Designing a Minibinder against a DUF2147 Domain-Containing Protein

The target is a DUF2147 domain-containing protein from Bradyrhizobium, and the binder is a minibinder of 70 residues.

Target sequence: MSDKDKATSTDPSGTWLVEDGRTRIRLERCGPSRDRICGFIVWMKEPVDKRGQPYRDSQNPDPDKRARMLLGHQLIMGLQATPEGRFAGDIYNAEDGKSYSVSLWRESPDRLKLRGCLIKILCQTQTWQQTLDVLPGQLVGLTGDLNGPRADKEWAQVPAPKPTPVKGK

Starting binder sequence: GLSIFSALFSKEIIRKKVEELRKEGAEPLAQALENYANSLGNPEESKKQHDKLKKAFEEYEKEEERRKRQ

Backbone model:
């Protein structure tokens, strides 16, 4: 196994199919040092209601966010690396407008675990599967671009590191 | 709509924990957790019941800490 394969086995960045098959989430590095994890809905099995209108973030406590589409919204809010090799922090739940504590970690090249607790003594774990294909309606643009997901303001202000020029070997 | 959190905590999963807490005698927490489960599907009520559940869990933790010192 190459050193590159070993390094990527712990990085949760990528696009993941949620366990129930209804959503794809794109995880990416964020924060000033690119050491946090942010997550965005990039695909939904049912992105529109029975009237053909996009589902919107109508339960959001911020009235200015209620008209935004669920497709493309940020739900994972800058998870922080833990000493145990996981990432922990908040996930936003658009169904009730509240945030909940979760942790996530990449268990294998194609599987990601997400664990959430309603209270400390009631916790559940999901397994998400890596996706490499693009489905109809999937957002593939950079975060912040017209065809990409949208970061919340608190996360969009982070200066991106300058790209390191890649020289062929 | 998507809710990754709703996929984690169905009413069935929550009510199974309610049964466990009742067998252990933790009735205030068990009742708060059942009230939360019954509120799912009503966002305003769910927010209220979640806050009550957090408070009930804090009291449960204090009681468990007291039992550990004995």
């Amino acid at each position: 196994m190459s050193d590159k394969d070993k390094a990527t086995s712990t990085d949760p960045s990528g696009t993941w199919l949620v366990e129930d098959g209804r959503t794809r989430i794109r995880l990416e590095r964020c924060g000033p040092s690119r050491d946090r994890i942010c997550g965005f809905i990039v695909w939904m099995k049912e992105p529109v209601d029975k009237r053909g209108q996009p589902y919107r973030d109508s339960q959001n406590p911020d009235p200015d966010k209620r008209a935004r589409m669920l497709l493309g919204h940020q739900l994972i809010m800058g998870l922080q690396a833990t000493p145990e090799g996981r990432f922990a922090g908040d996930i936003y739940n658009a169904e009730d407008g509240k945030s909940y504590s979760v942790s996530l970690w990449r268990e294998s090249p194609d599987r990601l675990k997400l664990r959430g607790c309603l209270i400390k003594i009631l916790c559940q774990t999901q397994t998400w599967q890596q996706t490499l294909d693009v489905l109809p309606g999937q957002l593939v643009g950079l975060t912040g671009d017209l065809n990409g997901p949208r970061a919340d303001k608190e996360w969009a202000q982070v200066p991106a590191p300058k790209p390191t020029p890649v020289k062929g070997k | 709509g998507l809710s990754i959190f709703s996929a984690l905590f169905s009413k069935e999963i929550i009510r199974k924990k309610v049964e466990e807490l009742r067998k252990e005698g933790a009735e205030p927490l068990a009742q708060a957790l059942e009230n939360y489960a019954n509120s799912l599907g009503n966002p305003e009520e769910s927010k209220k019941q979640h806050d009550k559940l957090k408070k009930a869990f804090e009291e449960y933790e204090k009681e468990e800490e007291r039992r550990k010192r004995q």

Every structure and every outcome described here was computed by a structure prediction model, and none has been checked by experiment.

Step 1 combined four mutations in the starting design, all near the binder's N-terminus: Leu2 to Val, Phe5 to Asp, Leu8 to Gln and Phe9 to Ser. Together they were predicted to weaken binding by a large margin, so the starting design remained the best design so far. Phe5 in the first helix had rested against the target's Asn93, Tyr100 and Leu118; Asp5 instead formed a salt bridge with target Arg22. Leu8 had covered target residues Leu114, Gln124 and Gln126, whereas Gln8 held no lasting contact. Phe9, in the loop after that helix, had reached six target residues from Gly116 to Gln124, and Ser9 kept only a slight touch on Gln124. Val2 gained contact with target Trp128, but the whole binder settled differently. Swapping three large hydrophobic side chains for polar or charged ones probably cost much of the contact, though the step cannot divide the blame.

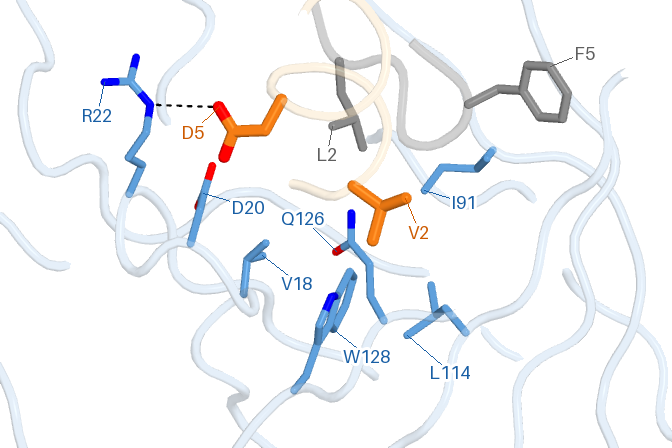
Leu2 to Val and Phe5 to Asp, with the old side chains in gray, the new ones in orange and target residues including Arg22, Ile91 and Trp128 in blue. The close-ups each come from a single predicted structure, whose polar contacts are dashed; the description keeps to bonds found in a majority of the models.

Step 2 returned to position 5 alone, with the mutation Phe5 to Ala. The modelled interface deteriorated, and the starting design was kept. Phe5's contacts with the target's Asn93, Tyr100 and Leu118 disappeared, leaving Ala5 only marginal contact with Asp20 and Glu95. The binder also shifted: its Ile4 lost Val18 and Ile25 but gained Leu70, and its Tyr36 picked up a hydrogen bond to target Tyr100. Alanine is probably too small to fill the space that phenylalanine had occupied.

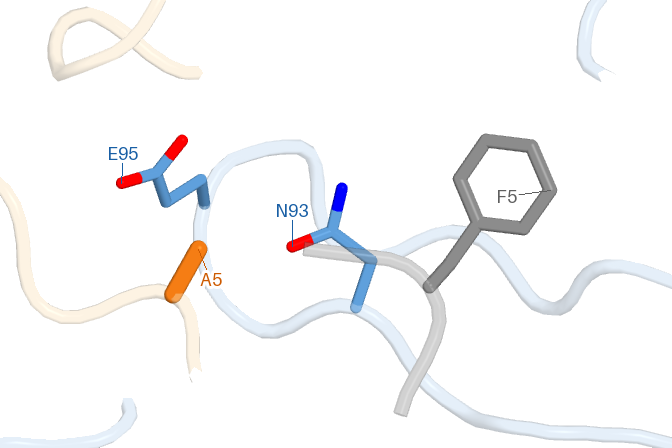
Phe5 to Ala, shown with target residues Asn93 and Glu95.

In step 3 the mutations were Gly1 to Ile, Ser3 to Tyr, Ile13 to Tyr and Lys17 to Leu. The set was predicted to diminish binding greatly, and the starting design stood. Before the change, Ser3 hydrogen-bonded to target Asn93 and Glu95, Ile13 in the second helix lay against Gln124, and Lys17, one turn further along, hydrogen-bonded to the backbone of Ile121 while also touching Leu122. Gly1 had only a faint contact with Glu95. The model could not place any of the four new side chains reliably, so the contacts do not explain the result. All that can be said is that the group as a whole did badly.

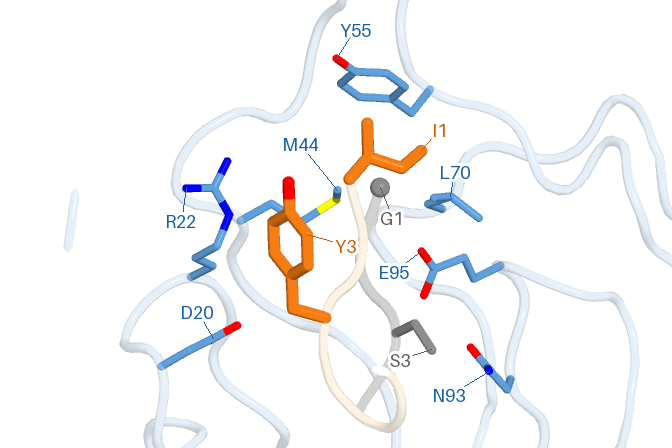
Gly1 to Ile and Ser3 to Tyr, near target residues Asn93, Glu95 and Leu70.

Step 4 made one mutation in the first helix, Leu8 to Val. It was predicted to weaken binding, and the starting design stayed in place. Leu8 had touched the target's Leu114, Gln124 and Gln126; Val8 kept the two glutamines but lost Leu114. Valine is still hydrophobic, so its shorter side chain is the likelier reason for the loss.

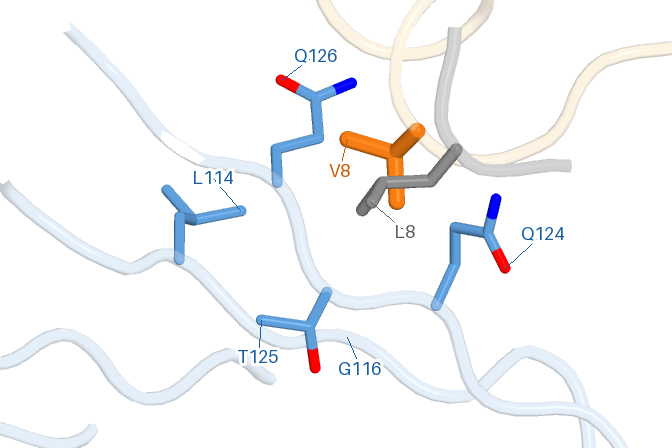
Leu8 to Val, with target residues Leu114, Gln124 and Gln126 among those drawn.

Step 5 tried another side chain at the same place, Leu8 to Met. This time the mutation was predicted to strengthen binding, and the design carrying Met8 became the best design so far. Met8 held all three of leucine's partners, Leu114, Gln124 and Gln126, and added target Gly116. A longer hydrophobic side chain seems to suit this patch, a reading that also fits the result with the shorter valine.

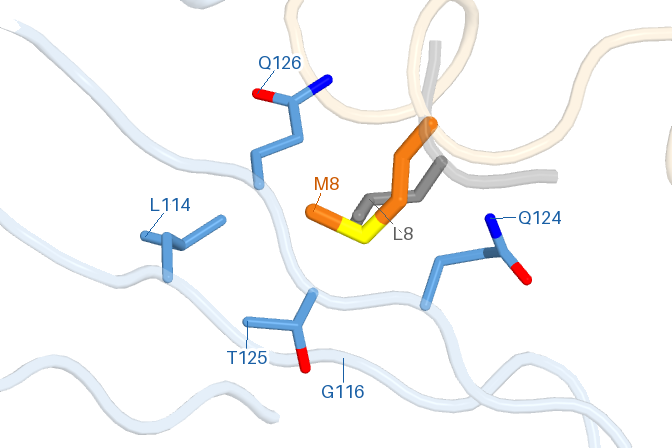
Leu8 to Met, with target residues Leu114, Gly116, Gln124 and Gln126 among those drawn.

Step 6 changed the neighboring residue, Ala7 to Gln, in the Met8 design. The prediction was essentially unchanged, and the mutation was not carried forward. Ala7 had made only slight contact with the target's Asp20 and Gln126. Gln7 lay against Asp20 and hydrogen-bonded to Gln126, while the binder's Ile4 lost its contact with target Leu75. The gain and the loss may have roughly offset each other.

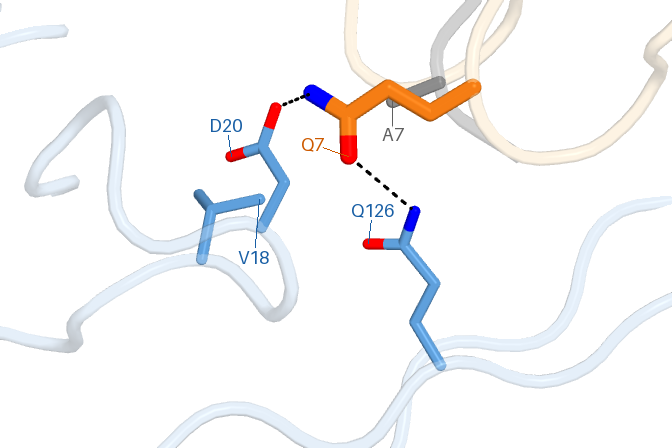
Ala7 to Gln, shown with target residues Val18, Asp20 and Gln126.

Step 7 moved to the first residue of the chain, Gly1 to Ser. The modelled interface improved, and Ser1 was carried forward together with Met8. Gly1 had been only loosely in touch with the target's Arg22 and Glu95, whereas Ser1 hydrogen-bonded to Glu95. Glycine has no side chain with which to make such a bond, so serine's polar group is a plausible source of the gain. Nearby, the binder's Phe5 exchanged its contact with Asn93 for contacts with Ile91 and Val102.

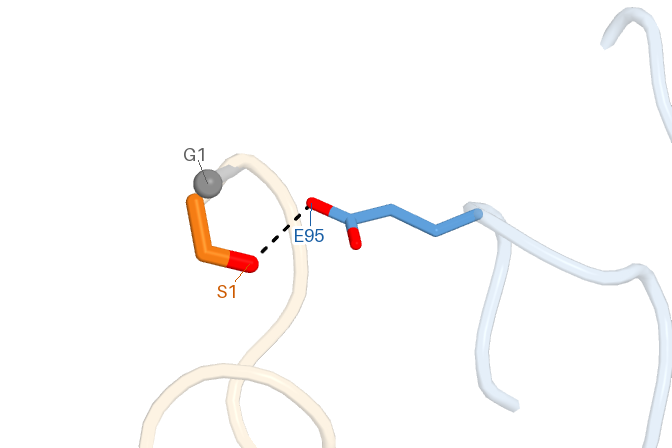
Gly1 to Ser, beside target residue Glu95.

In step 8, Ile14 to Thr altered the second helix. Binding was predicted to weaken, and the best design so far did not change. Ile14 had rested against target Leu118; Thr14 lost that contact and only grazed Leu122. A smaller, more polar side chain is probably a poorer partner for this leucine-rich surface.

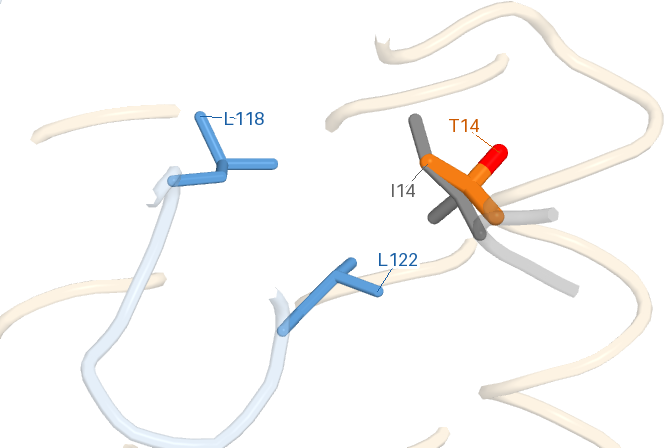
Ile14 to Thr, near target residues Leu118 and Leu122.

Step 9 brought together Phe5 to Ile, Ser6 to Asn, Ala7 to Gln and Lys54 to Gln. The set was predicted to boost binding, and all four mutations joined Ser1 and Met8 in the best design so far. Ile5 kept contact with the target's Ile91 and Tyr100 but gave up Val102, Gly116 and Leu118. Asn6 preserved serine's hydrogen bonds to Asn93 and Glu95 and also lay against Glu95. Gln7 hydrogen-bonded to Asp20 and Gln126. In the fourth helix, Lys54 had held no steady contact, while Gln54 hydrogen-bonded to the backbone of target Leu118. Elsewhere, the binder's Tyr36 gained a hydrogen bond to target Tyr100. The added polar contacts may have outweighed what Ile5 gave up, but the credit belongs to the group; Ala7 to Gln had made no clear difference when tried alone.

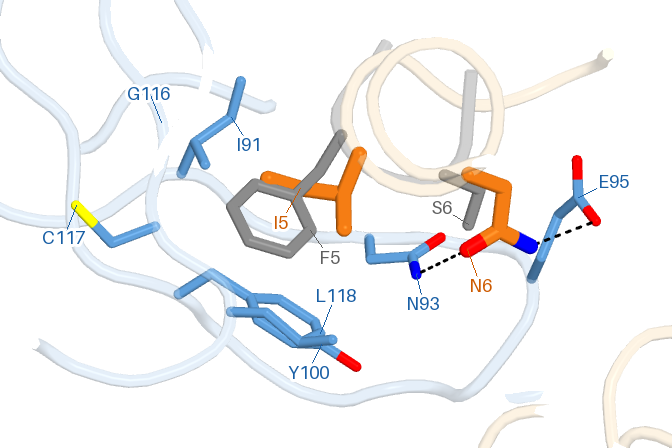
Phe5 to Ile and Ser6 to Asn, with target residues Ile91, Asn93, Glu95 and Tyr100 among those drawn.

Step 10 tested the loop after the first helix with Phe9 to Val. The mutation was predicted to diminish binding greatly and was dropped. Phe9 had spanned the target's Gly116, Cys117, Leu118, Leu122, Cys123 and Gln124; Val9 reached only the last three. A few new contacts appeared nearby, including one between the binder's Ile4 and target Leu75, but Ile4 lost Val18 and Trp128. Valine is hydrophobic but probably too small to cover this stretch.

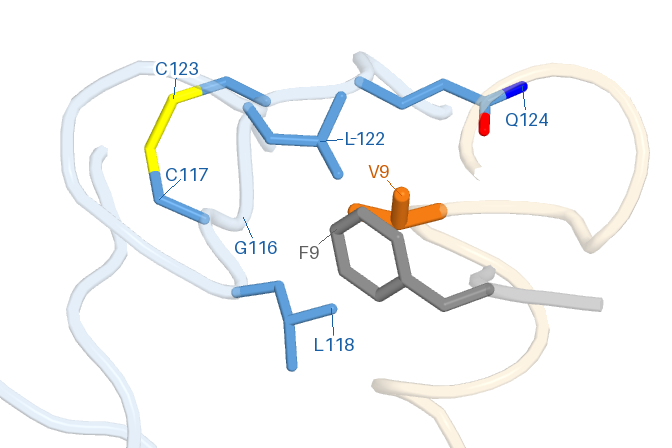
Phe9 to Val, against target residues Gly116 to Leu118 and Leu122 to Gln124.

Step 11 was a single mutation in the fourth helix, Phe57 to Met. It left the predicted binding about where it was, and Phe57 was retained. The phenylalanine had lain against the target's Ile119, Lys120 and Ile121, and Met57 kept the two isoleucines. The binder's Glu61 came into closer contact with Lys120, and its Leu33 with Ile119. Both side chains are large and hydrophobic, which may be why the exchange mattered so little.

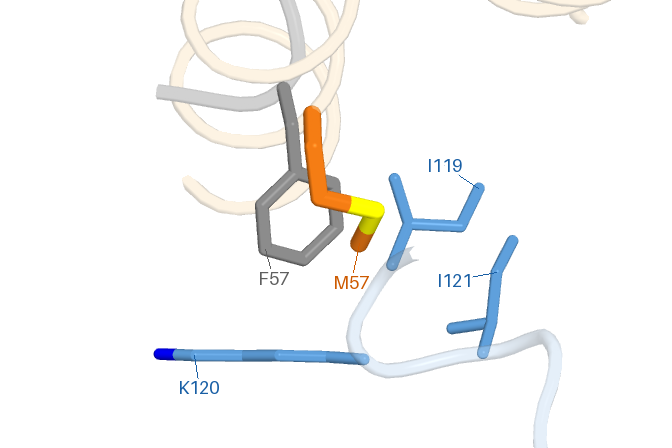
Phe57 to Met, beside target residues Ile119, Lys120 and Ile121.

Step 12 grouped Leu2 to Met, Phe9 to Asp, Gln54 to Arg and Tyr60 to Phe. The modelled interface deteriorated severely, so the best design so far was unchanged. Asp9 lost all six of phenylalanine's partners; it formed a salt bridge with target Lys98 but sat close to Asp96, which carries the same charge. Met2 lost the contacts with Tyr55 and Leu70 and the backbone hydrogen bond to Glu95. Arg54 no longer bonded to Leu118, and Phe60 lost Ile121. The binder also took up a different position. Replacing a large aromatic side chain with a charged one was probably costly, though the four effects cannot be separated.

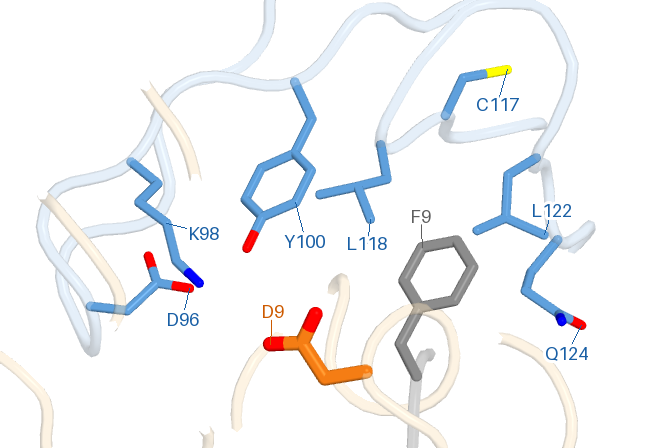
Phe9 to Asp, with target residues Asp96, Lys98, Leu118 and Leu122 among those drawn.

Step 13 changed only Leu33 to Arg, in the third helix. Binding was predicted to weaken by a wide margin, and the mutation was rejected. Leu33 had rested against target Leu122. The model could not settle on a reliable position for the arginine variant, so its new contacts are unknown. A charged side chain is likely a poor substitute where leucine had met leucine.

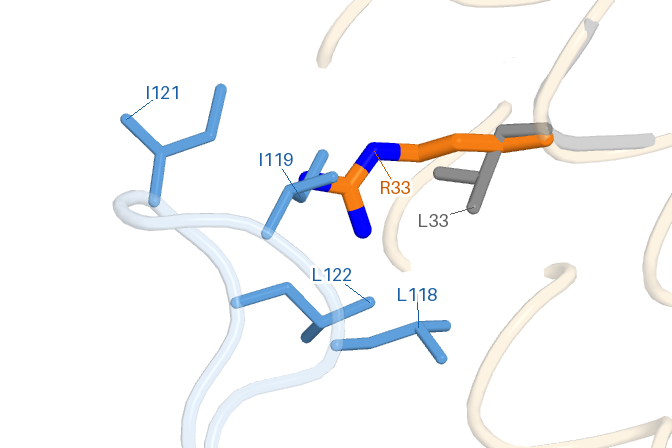
Leu33 to Arg, near target residues Leu118, Ile119, Ile121 and Leu122.

Step 14 made four mutations along the fourth helix: Ser46 to Pro, Leu53 to Ile, Tyr60 to Met and Glu61 to Asp. Together they were predicted to weaken binding heavily, and none was kept. Ile53 held target Ile119 but lost Leu118, Met60 retained only a trace of contact with Ile121, and Asp61 lost the salt bridge that Glu61 had made with Lys120. Ser46 had hardly met the target to begin with. The binder's Leu33, Tyr36 and Pro43 also lost contacts. Aspartate is shorter than glutamate, which may explain the broken salt bridge, but not necessarily the whole decline.

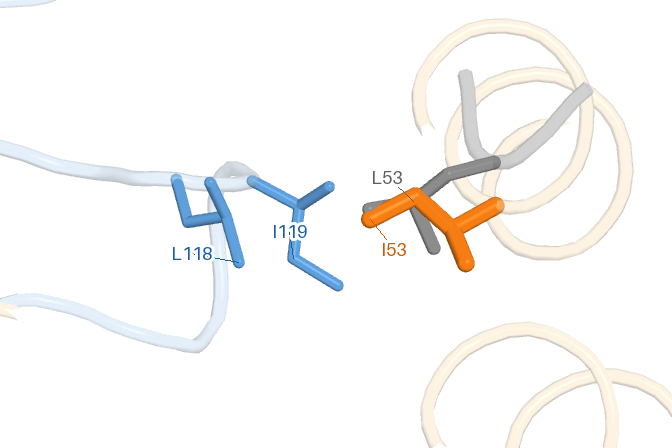
Leu53 to Ile, beside target residues Leu118 and Ile119.

Step 15 returned to the loop with Phe9 to Trp alone. It was predicted to diminish binding greatly, leaving the best design so far as it was. Trp9 kept the target's Gly116, Cys117, Leu118 and Gln124 but lost Leu122 and Cys123. The binder's Leu2 and Asn6 also lost contacts with Glu95. Tryptophan is aromatic too, so its greater bulk is the likelier problem.

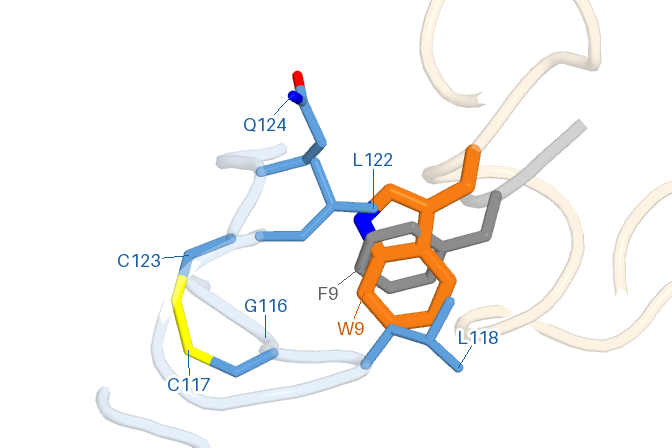
Phe9 to Trp, against target residues Gly116 to Leu118 and Leu122 to Gln124.

Step 16 combined Phe9 to Trp with Tyr36 to Ile, Glu44 to Ile and Lys47 to Phe. The predicted loss of binding was again large, and the set was discarded. Trp9 once more missed Leu122 and Cys123, although it now touched target Tyr100. Ile36 lost tyrosine's hydrogen bond to Tyr100 and most of its contact with Leu118. Phe47 kept Lys98 but lost Asp96 and the hydrogen bond to Gln59, while Glu44 had contributed little before the change. Since Phe9 to Trp had already done badly alone, it probably accounts for part of this result; the other three remain unresolved.

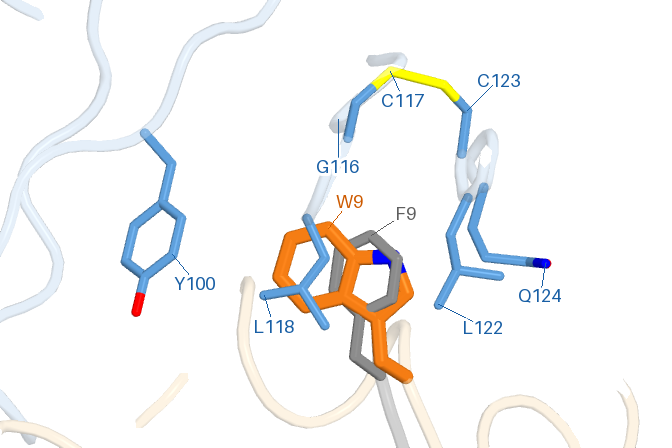
Phe9 to Trp in the four-mutation variant, with target residues Tyr100, Gly116, Leu118 and Leu122 among those drawn.

Step 17 joined Asn6 to Tyr, Ser46 to Lys, Asp51 to Thr and Phe57 to Arg. The group was predicted to weaken binding strongly and was not adopted. Tyr6 lost the hydrogen bonds to Asn93 and Glu95 and formed one to target Asp96. Thr51 still hydrogen-bonded to Lys98, but the salt bridge made by Asp51 was gone. Arg57 lost Ile119 and Ile121 and sat close to Lys120, another positive charge. That repulsion may have contributed, but no single mutation can be held responsible.

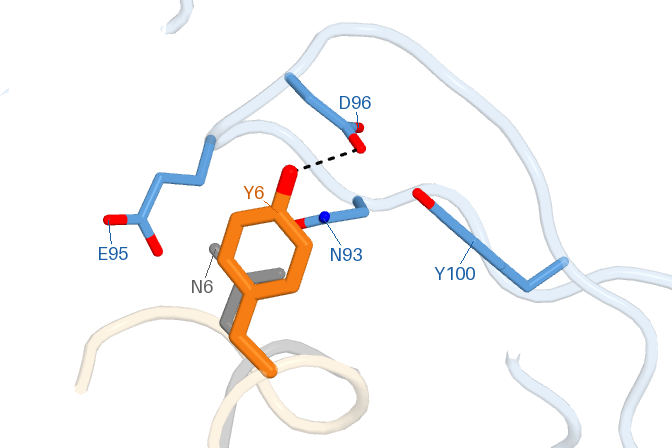
Asn6 to Tyr, near target residues Asn93, Glu95, Asp96 and Tyr100.

The best design overall was therefore the one reached in step 9, with Ser1, Ile5, Asn6, Gln7, Met8 and Gln54. It is predicted to bind far more strongly than the starting design.

Final binder sequence: SLSIINQMFSKEIIRKKVEELRKEGAEPLAQALENYANSLGNPEESKKQHDKLQKAFEEYEKEEERRKRQ

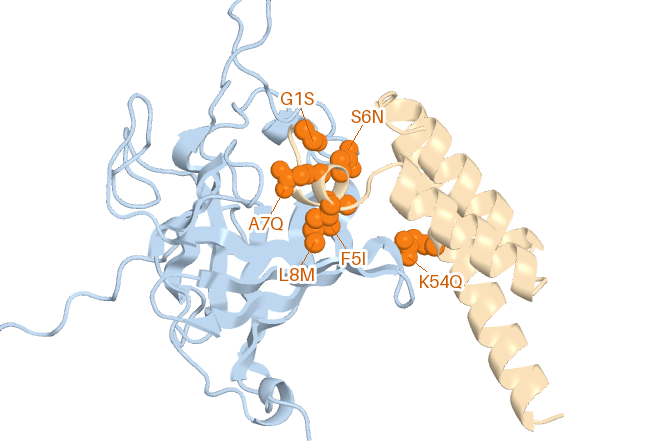
The whole final complex, with the target in pale blue, the binder in pale orange and the side chains that differ from the start as orange spheres.

Taken together, the predictions favor a binder with a well-fitted hydrophobic core. Position 9 is the most demanding: phenylalanine spans the target from Gly116 to Gln124, and both valine and tryptophan, each tried alone, brought large predicted losses. Position 8 favors methionine over leucine, and leucine over valine. Position 5 needs a sizeable hydrophobic side chain; alanine fell short, while isoleucine was accepted within a successful group. Isoleucine at 14 and leucine at 33 suit the surface around Leu118 and Leu122, where threonine and arginine respectively did worse. Position 57 tolerates methionine as well as phenylalanine.

Around this core, the predictions favor polar side chains that match the target's own. Ser1 and Asn6 meet Glu95, Asn6 also meets Asn93, and Gln7 meets Asp20 and Gln126, although only Ser1 showed a benefit by itself. In the fourth helix, Gln54 bonds to the backbone of Leu118, while Asp51 and Glu61 pair with Lys98 and Lys120. Keeping these is sensible, but their value was tested only in groups.

What to avoid follows from the same pattern: polar or charged side chains in the hydrophobic core, a side chain at position 9 that is smaller or bulkier than phenylalanine, and, more tentatively, a positive charge beside Lys120 or a negative one beside Asp96.